# Designing an antibody against a PapB/FocB family regulator

The target is a PapB/FocB family transcriptional regulator of fimbrial expression from Enterobacteriaceae.

Target sequence: MSSLLNGGKMFLHLRPGEVSDEMFYSLIDLSSIRSEKVVNALRDHFVESKRRVDVCSKYNVNPGYLSIKIKELQGINSKAINYYQHYNQKMGVTKIS

Starting antibody Fv: VH: QVQLQESGPGLVAPSQSLSITCTVSGFSLSYYSVNWVRQPPGKGLEWLGMILPLGITEYNSALKSRLSISKDNSKSQVFLKMNSLHTDDTARYYCARGRIRRMDYWGQGTTLTVSS VL: DIVLTQSPASLSASVGETVTITCRASGNVDNFLAWYQQKQGKSPQLLVYSASNLADGVPSRFSGSGSGTQYSLKINSLQPEDFGSYYCQHDSTYPITFGGGTKLEIK

The site comprises helical target residues D21, E22, M23, Y25, S26, I28, D29, L30, E36, V39 and R43, plus the loop S31–R34. H: and L: mark the antibody's heavy and light chains, each numbered sequentially; unprefixed residues are the target's. Each trial is compared with the reference, the best design so far. All structures and binding effects here are a model's estimates, presumably reasonable but never measured.

## Trial 1: H:R99M/L:Y94H

H:R99 in CDR-H3 rests against Y25 and forms a salt bridge with E36, while L:Y94 in CDR-L3 grazes D29 and L30. What do methionine and histidine do here?

Prediction: The variant is a poorer predicted binder, with no reliable pose. Methionine cannot form the salt bridge, but either swap could be responsible.

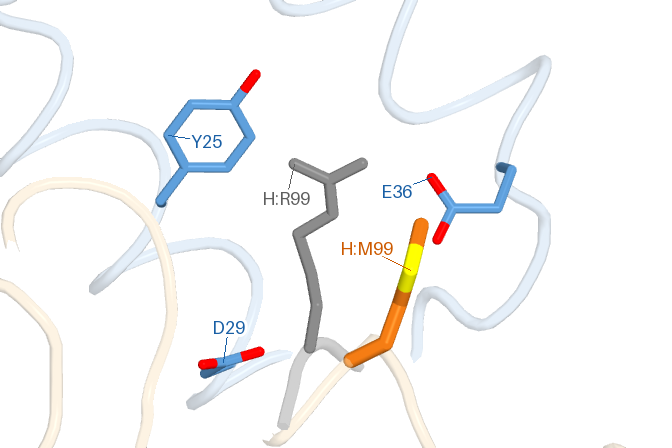
H:R99M overlaid on the reference pose near Y25, D29 and E36, with the old side chain gray, the new orange and target residues blue. Only one of the repeated predictions is pictured each time, with dashes for its possible hydrogen bonds; a bond that most other predictions lack is treated as absent in the text.

## Trial 2: L:Y94H

What if only the tyrosine beside D29 and L30 becomes histidine?

Prediction: This too is a poorer predicted binder, and its placement is uncertain. A smaller, more polar ring may suit L30 less well.

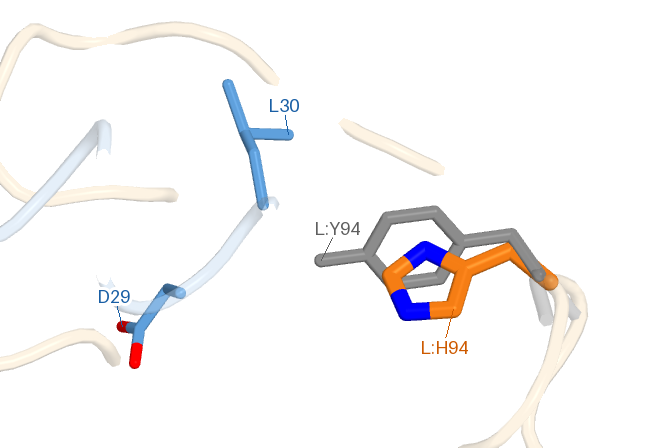
L:Y94H overlaid on the reference pose near D29 and L30.

## Trial 3: H:R99Q/L:V29I

H:R99 contacts Y25 and E36, whereas L:V29 in CDR-L1 has no consistent target contact. How do neutral glutamine and bulkier isoleucine fare?

Prediction: They give a poorer predicted binder without a dependable pose. Losing arginine may matter, though the swaps are not separated here.

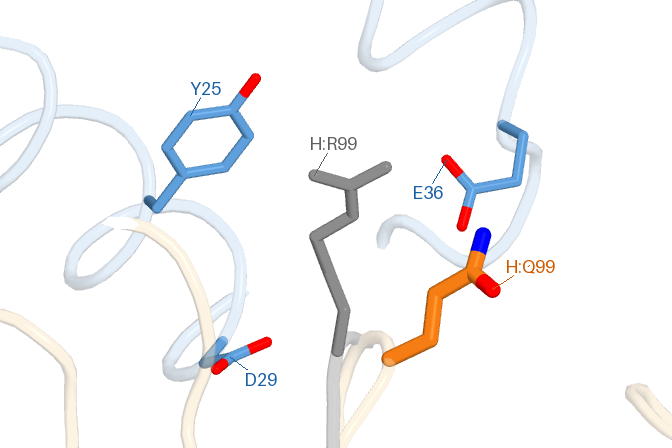
H:R99Q overlaid on the reference pose near Y25, D29 and E36.

## Trial 4: L:Y94F

What happens when the ring skimming D29 and L30 loses its hydroxyl?

Prediction: The result is a better predicted binder and becomes the reference. Phenylalanine keeps the same faint contacts, so these do not explain the gain. A nonpolar ring may be easier to bury near L30.

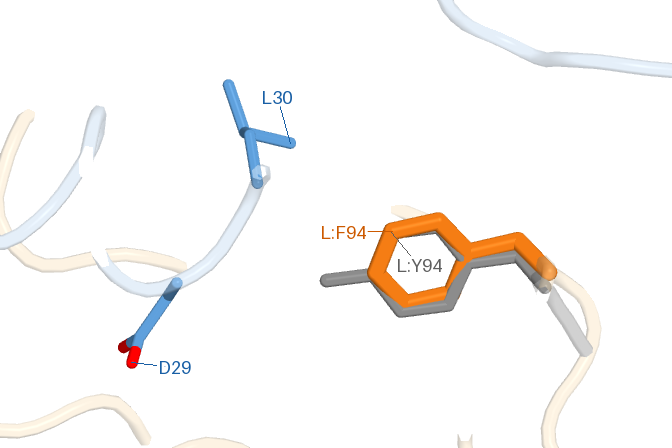
L:Y94F beside D29 and L30.

## Trial 5: H:R99Q

H:R99 pairs with E36 in this reference. What does glutamine alone do?

Prediction: It makes a far poorer predicted binder that cannot be placed reliably. Arginine's charge or reach probably matters at this acidic site.

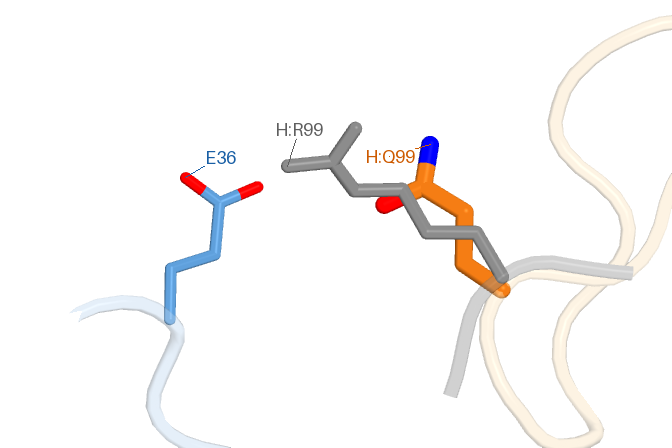
H:R99Q overlaid on the reference pose near E36.

## Trial 6: H:S30T/L:F94Y

H:S30 in CDR-H1 touches and hydrogen-bonds to E22, and L:F94 brushes D29 and L30. What follows from adding a methyl to one and a hydroxyl to the other?

Prediction: The pair is a far poorer predicted binder, with no trustworthy pose. Tyrosine undoes the earlier gain; threonine might also crowd E22.

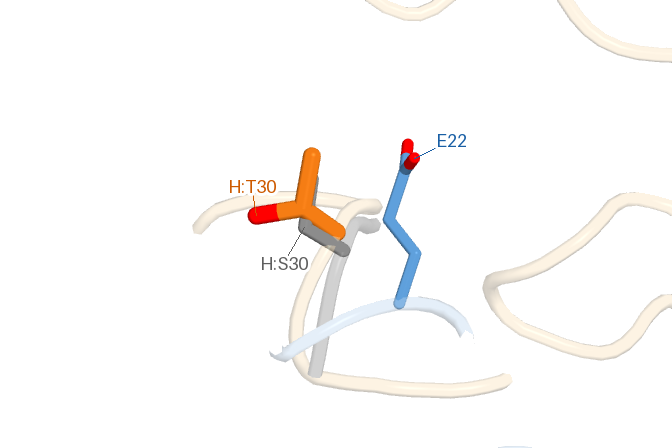
H:S30T beside E22.

## Trial 7: H:Y31R/H:G98S

H:Y31 in CDR-H1 lies against D21 and Y25, while H:G98 in CDR-H3 makes no regular contact. What do arginine and serine bring?

Prediction: This is a far better predicted binder and the new reference. H:R31 keeps that packing and adds a salt bridge to D21, a plausible benefit despite positive R43 nearby. H:S98 just reaches D29. The H:R99–E36 bridge disappears, so it seems dispensable.

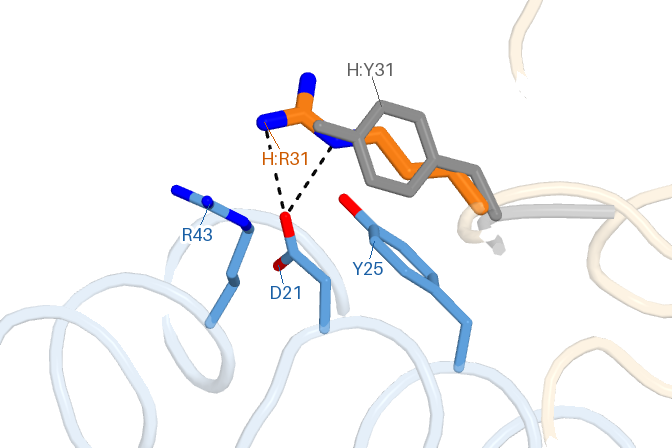
H:Y31R with D21, Y25 and R43.

## Trial 8: L:F32H/L:S92D

L:F32 in CDR-L1 sits against S32 and R34; L:S92 in CDR-L3 has no lasting contact. How do histidine and aspartate compare?

Prediction: Together they make a better predicted binder, and both carry forward. L:H32 packs against R34 alone, which L:D92 grazes. Extra negative charge near R34 may help, but neither swap is isolated.

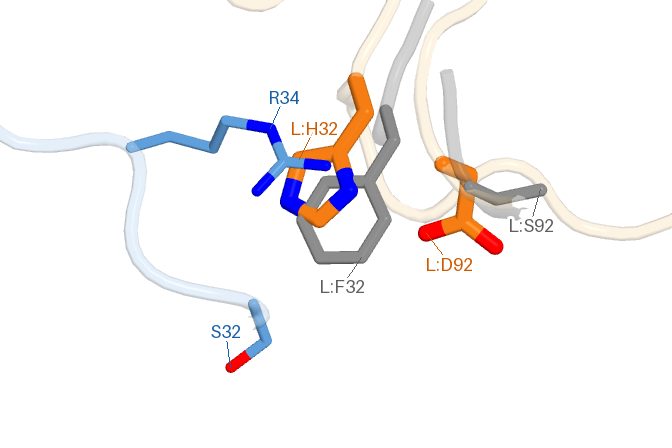
L:F32H/L:S92D with S32 and R34.

## Trial 9: H:I100L/L:F94L

H:I100 in CDR-H3 leans on R34 and hydrogen-bonds through its backbone to D29. L:F94 skims D29 and L30. What if both become leucine?

Prediction: The design is a far poorer predicted binder. H:L100 keeps its contacts and adds E36 and V39, but L:L94 loses touch with the target. The H:S30–E22 backbone bond and H:R101's packing on R34 also go, suggesting a shifted fit.

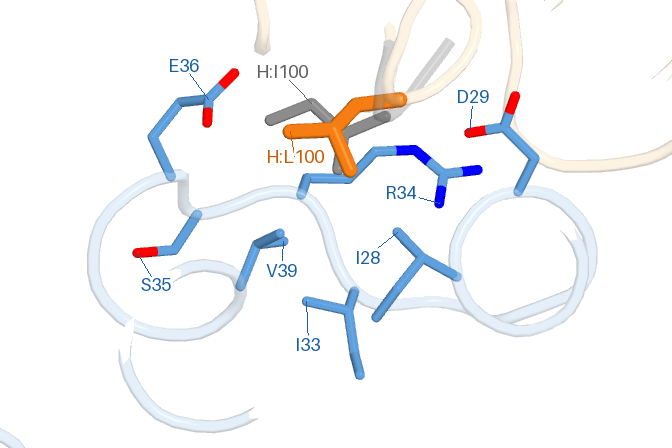
H:I100L with D29, R34, E36, V39 and neighbours.

## Trial 10: L:N31G

L:N31 in CDR-L1 has no stable target contact. What does removing its side chain do?

Prediction: The variant is a comparable predicted binder, and the reference stays. Glycine makes no steady contact either, so this position probably contributes little.

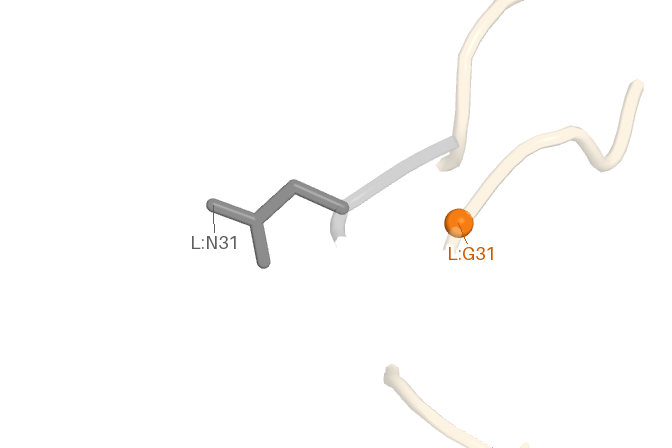
L:N31G, with no target residue close enough to draw.

## Trial 11: H:L52P/L:F94V

H:L52 in CDR-H2 covers S26, D29 and L30, and L:F94 grazes the latter two. How do proline and valine fare?

Prediction: A far poorer predicted binder results, with no settled pose. Both swaps remove bulk near L30, and proline may distort the loop; their shares are unknown.

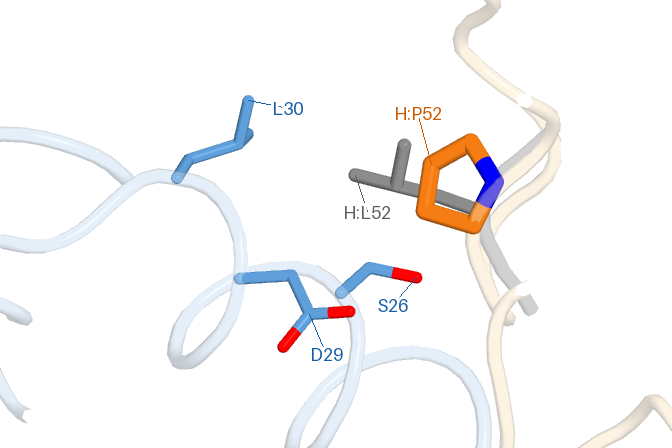
H:L52P overlaid on the reference pose near S26, D29 and L30.

## Trial 12: H:R31Y

H:R31 packs against D21 and Y25, pairs with D21 and lies near R43. What does restoring tyrosine do?

Prediction: The reversal is a poorer predicted binder. Packing survives, but the salt bridge and the H:S30–E22 backbone bond vanish. This isolates a benefit of arginine, probably its charge pairing.

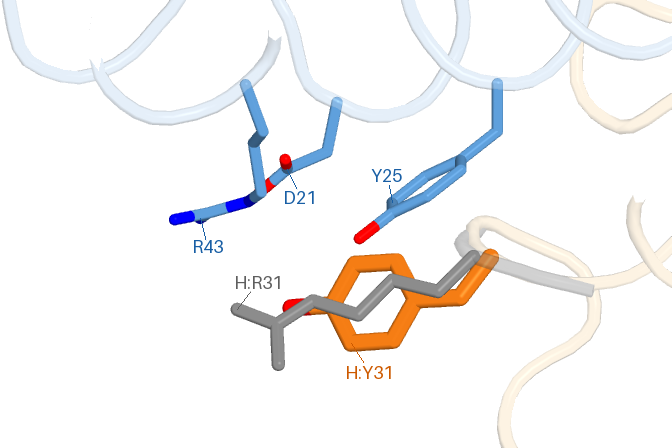
H:R31Y with D21, Y25 and R43.

## Trial 13: H:L52V/H:P53G

In CDR-H2, H:L52 contacts S26, D29 and L30, and H:P53 contacts E22, Y25 and S26. What happens when both shrink?

Prediction: This is a poorer predicted binder. Valine loses D29, and glycine trades proline's packing for a backbone bond to S26. H:L54 gains contacts with S26 and Y84, and H:I56 with L30, but H:R31 leaves Y25 and the H:S30–E22 backbone bond breaks. The new contacts apparently cannot replace the original fit.

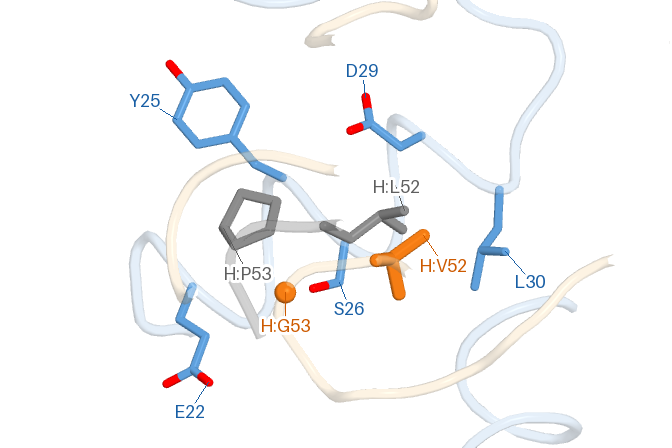
H:L52V/H:P53G with E22, Y25, S26, D29 and L30.

## Trial 14: L:F94D

What does aspartate do in place of the ring that brushes D29 and L30?

Prediction: It yields a far poorer predicted binder, with no steady contact at this position. A short acid offers L30 little nonpolar surface and may be repelled by D29.

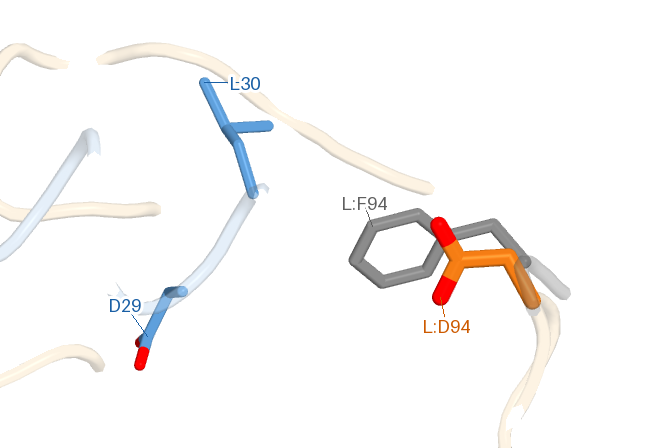
L:F94D near D29 and L30.

## Trial 15: H:R99I/H:R101E

In CDR-H3, H:R99 rests on Y25, while H:R101 hydrogen-bonds to D29's backbone and lies against like-charged R34. What do isoleucine and glutamate change?

Prediction: The variant is a far poorer predicted binder, and its pose is unresolved. Glutamate might complement R34, but it cannot donate arginine's hydrogen bond, and both swaps remove positive charge from an acidic interface. Either could be responsible.

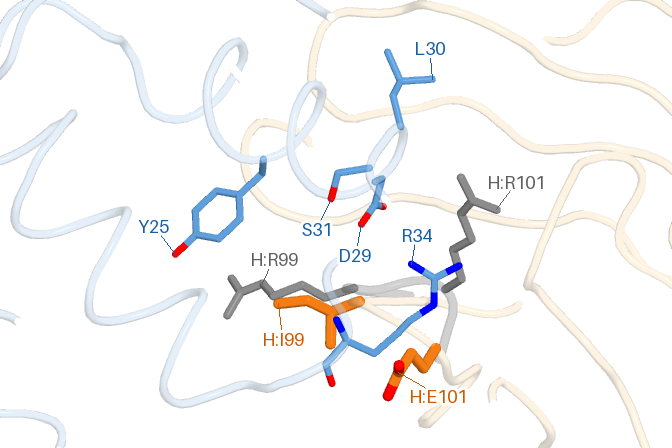
H:R99I/H:R101E overlaid on the reference pose near Y25, D29, L30, S31 and R34.

## Trial 16: H:R31M/H:S98K

H:R31 engages D21 and Y25, and H:S98 lightly touches D29. What if methionine and lysine move the positive charge between these positions?

Prediction: The outcome is a far poorer predicted binder. Methionine retains only Y25, and lysine merely grazes D29. H:R99 regains E36 and H:I100 reaches V39, but H:R101's bond moves from D29 to S31 and the H:S30–E22 backbone bond is lost. Losing D21 probably contributes, though lysine may too.

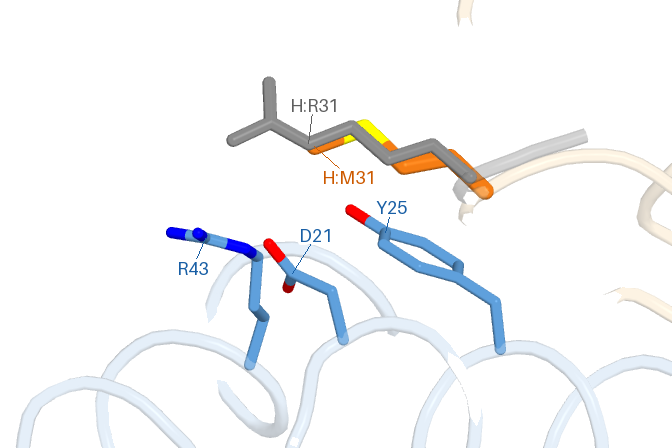
H:R31M with D21, Y25 and R43.

## Trial 17: H:R102K

H:R102 in CDR-H3 hydrogen-bonds to R34's backbone and forms a salt bridge with E36. How does lysine compare?

Prediction: It is an about equal predicted binder, leaving the reference unchanged. The salt bridge persists without the hydrogen bond, suggesting that charge is enough here.

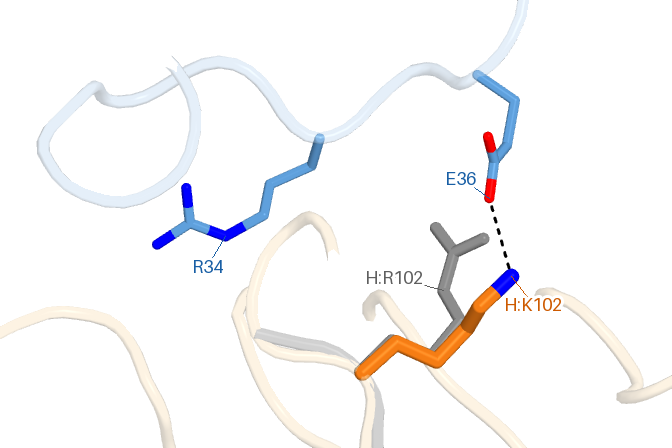
H:R102K with R34 and E36.

## The final design

The best design comes from trial 8 and carries H:Y31R/H:G98S/L:F32H/L:S92D/L:Y94F. It is a far better predicted binder than the start, with a confidently modelled interface.

Final sequence: VH: QVQLQESGPGLVAPSQSLSITCTVSGFSLSRYSVNWVRQPPGKGLEWLGMILPLGITEYNSALKSRLSISKDNSKSQVFLKMNSLHTDDTARYYCARSRIRRMDYWGQGTTLTVSS VL: DIVLTQSPASLSASVGETVTITCRASGNVDNHLAWYQQKQGKSPQLLVYSASNLADGVPSRFSGSGSGTQYSLKINSLQPEDFGSYYCQHDDTFPITFGGGTKLEIK

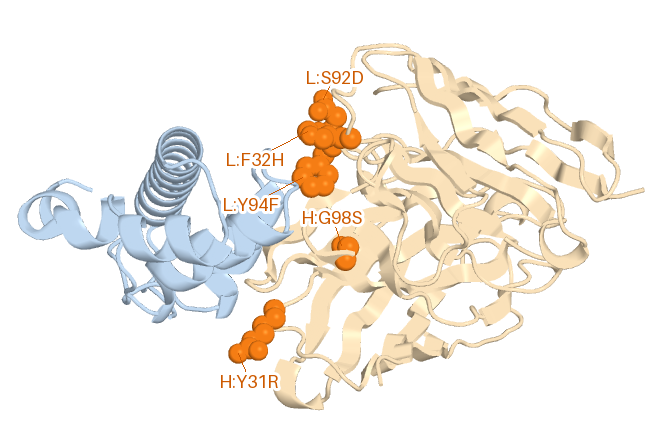
The final complex, with the target pale blue, the binder pale orange and side chains changed from the start as orange spheres.

## What this target wants

The predictions favor positive side chains facing the target's acidic helices: arginine at H:31 for D21, arginine at H:99 against Y25, and arginine or lysine at H:102 for E36. Around S26 and L30, they favor the nonpolar packing of H:L52 and H:P53, with phenylalanine at L:94.

R34 is held by H:I100, H:R101, L:H32 and a salt bridge from L:D91, with L:D92 nearby. H:S30 and H:N73 hydrogen-bond to E22, H:S33 to D29, and H:L54's backbone to S26, although none of these positions was tested alone.

The predictions argue against neutral residues at H:31 or H:99, polar or acidic ones at L:94, and shrinking H:L52 and H:P53 together. Extra contacts alone are a poor guide, since several variants gain some and are still poorer predicted binders.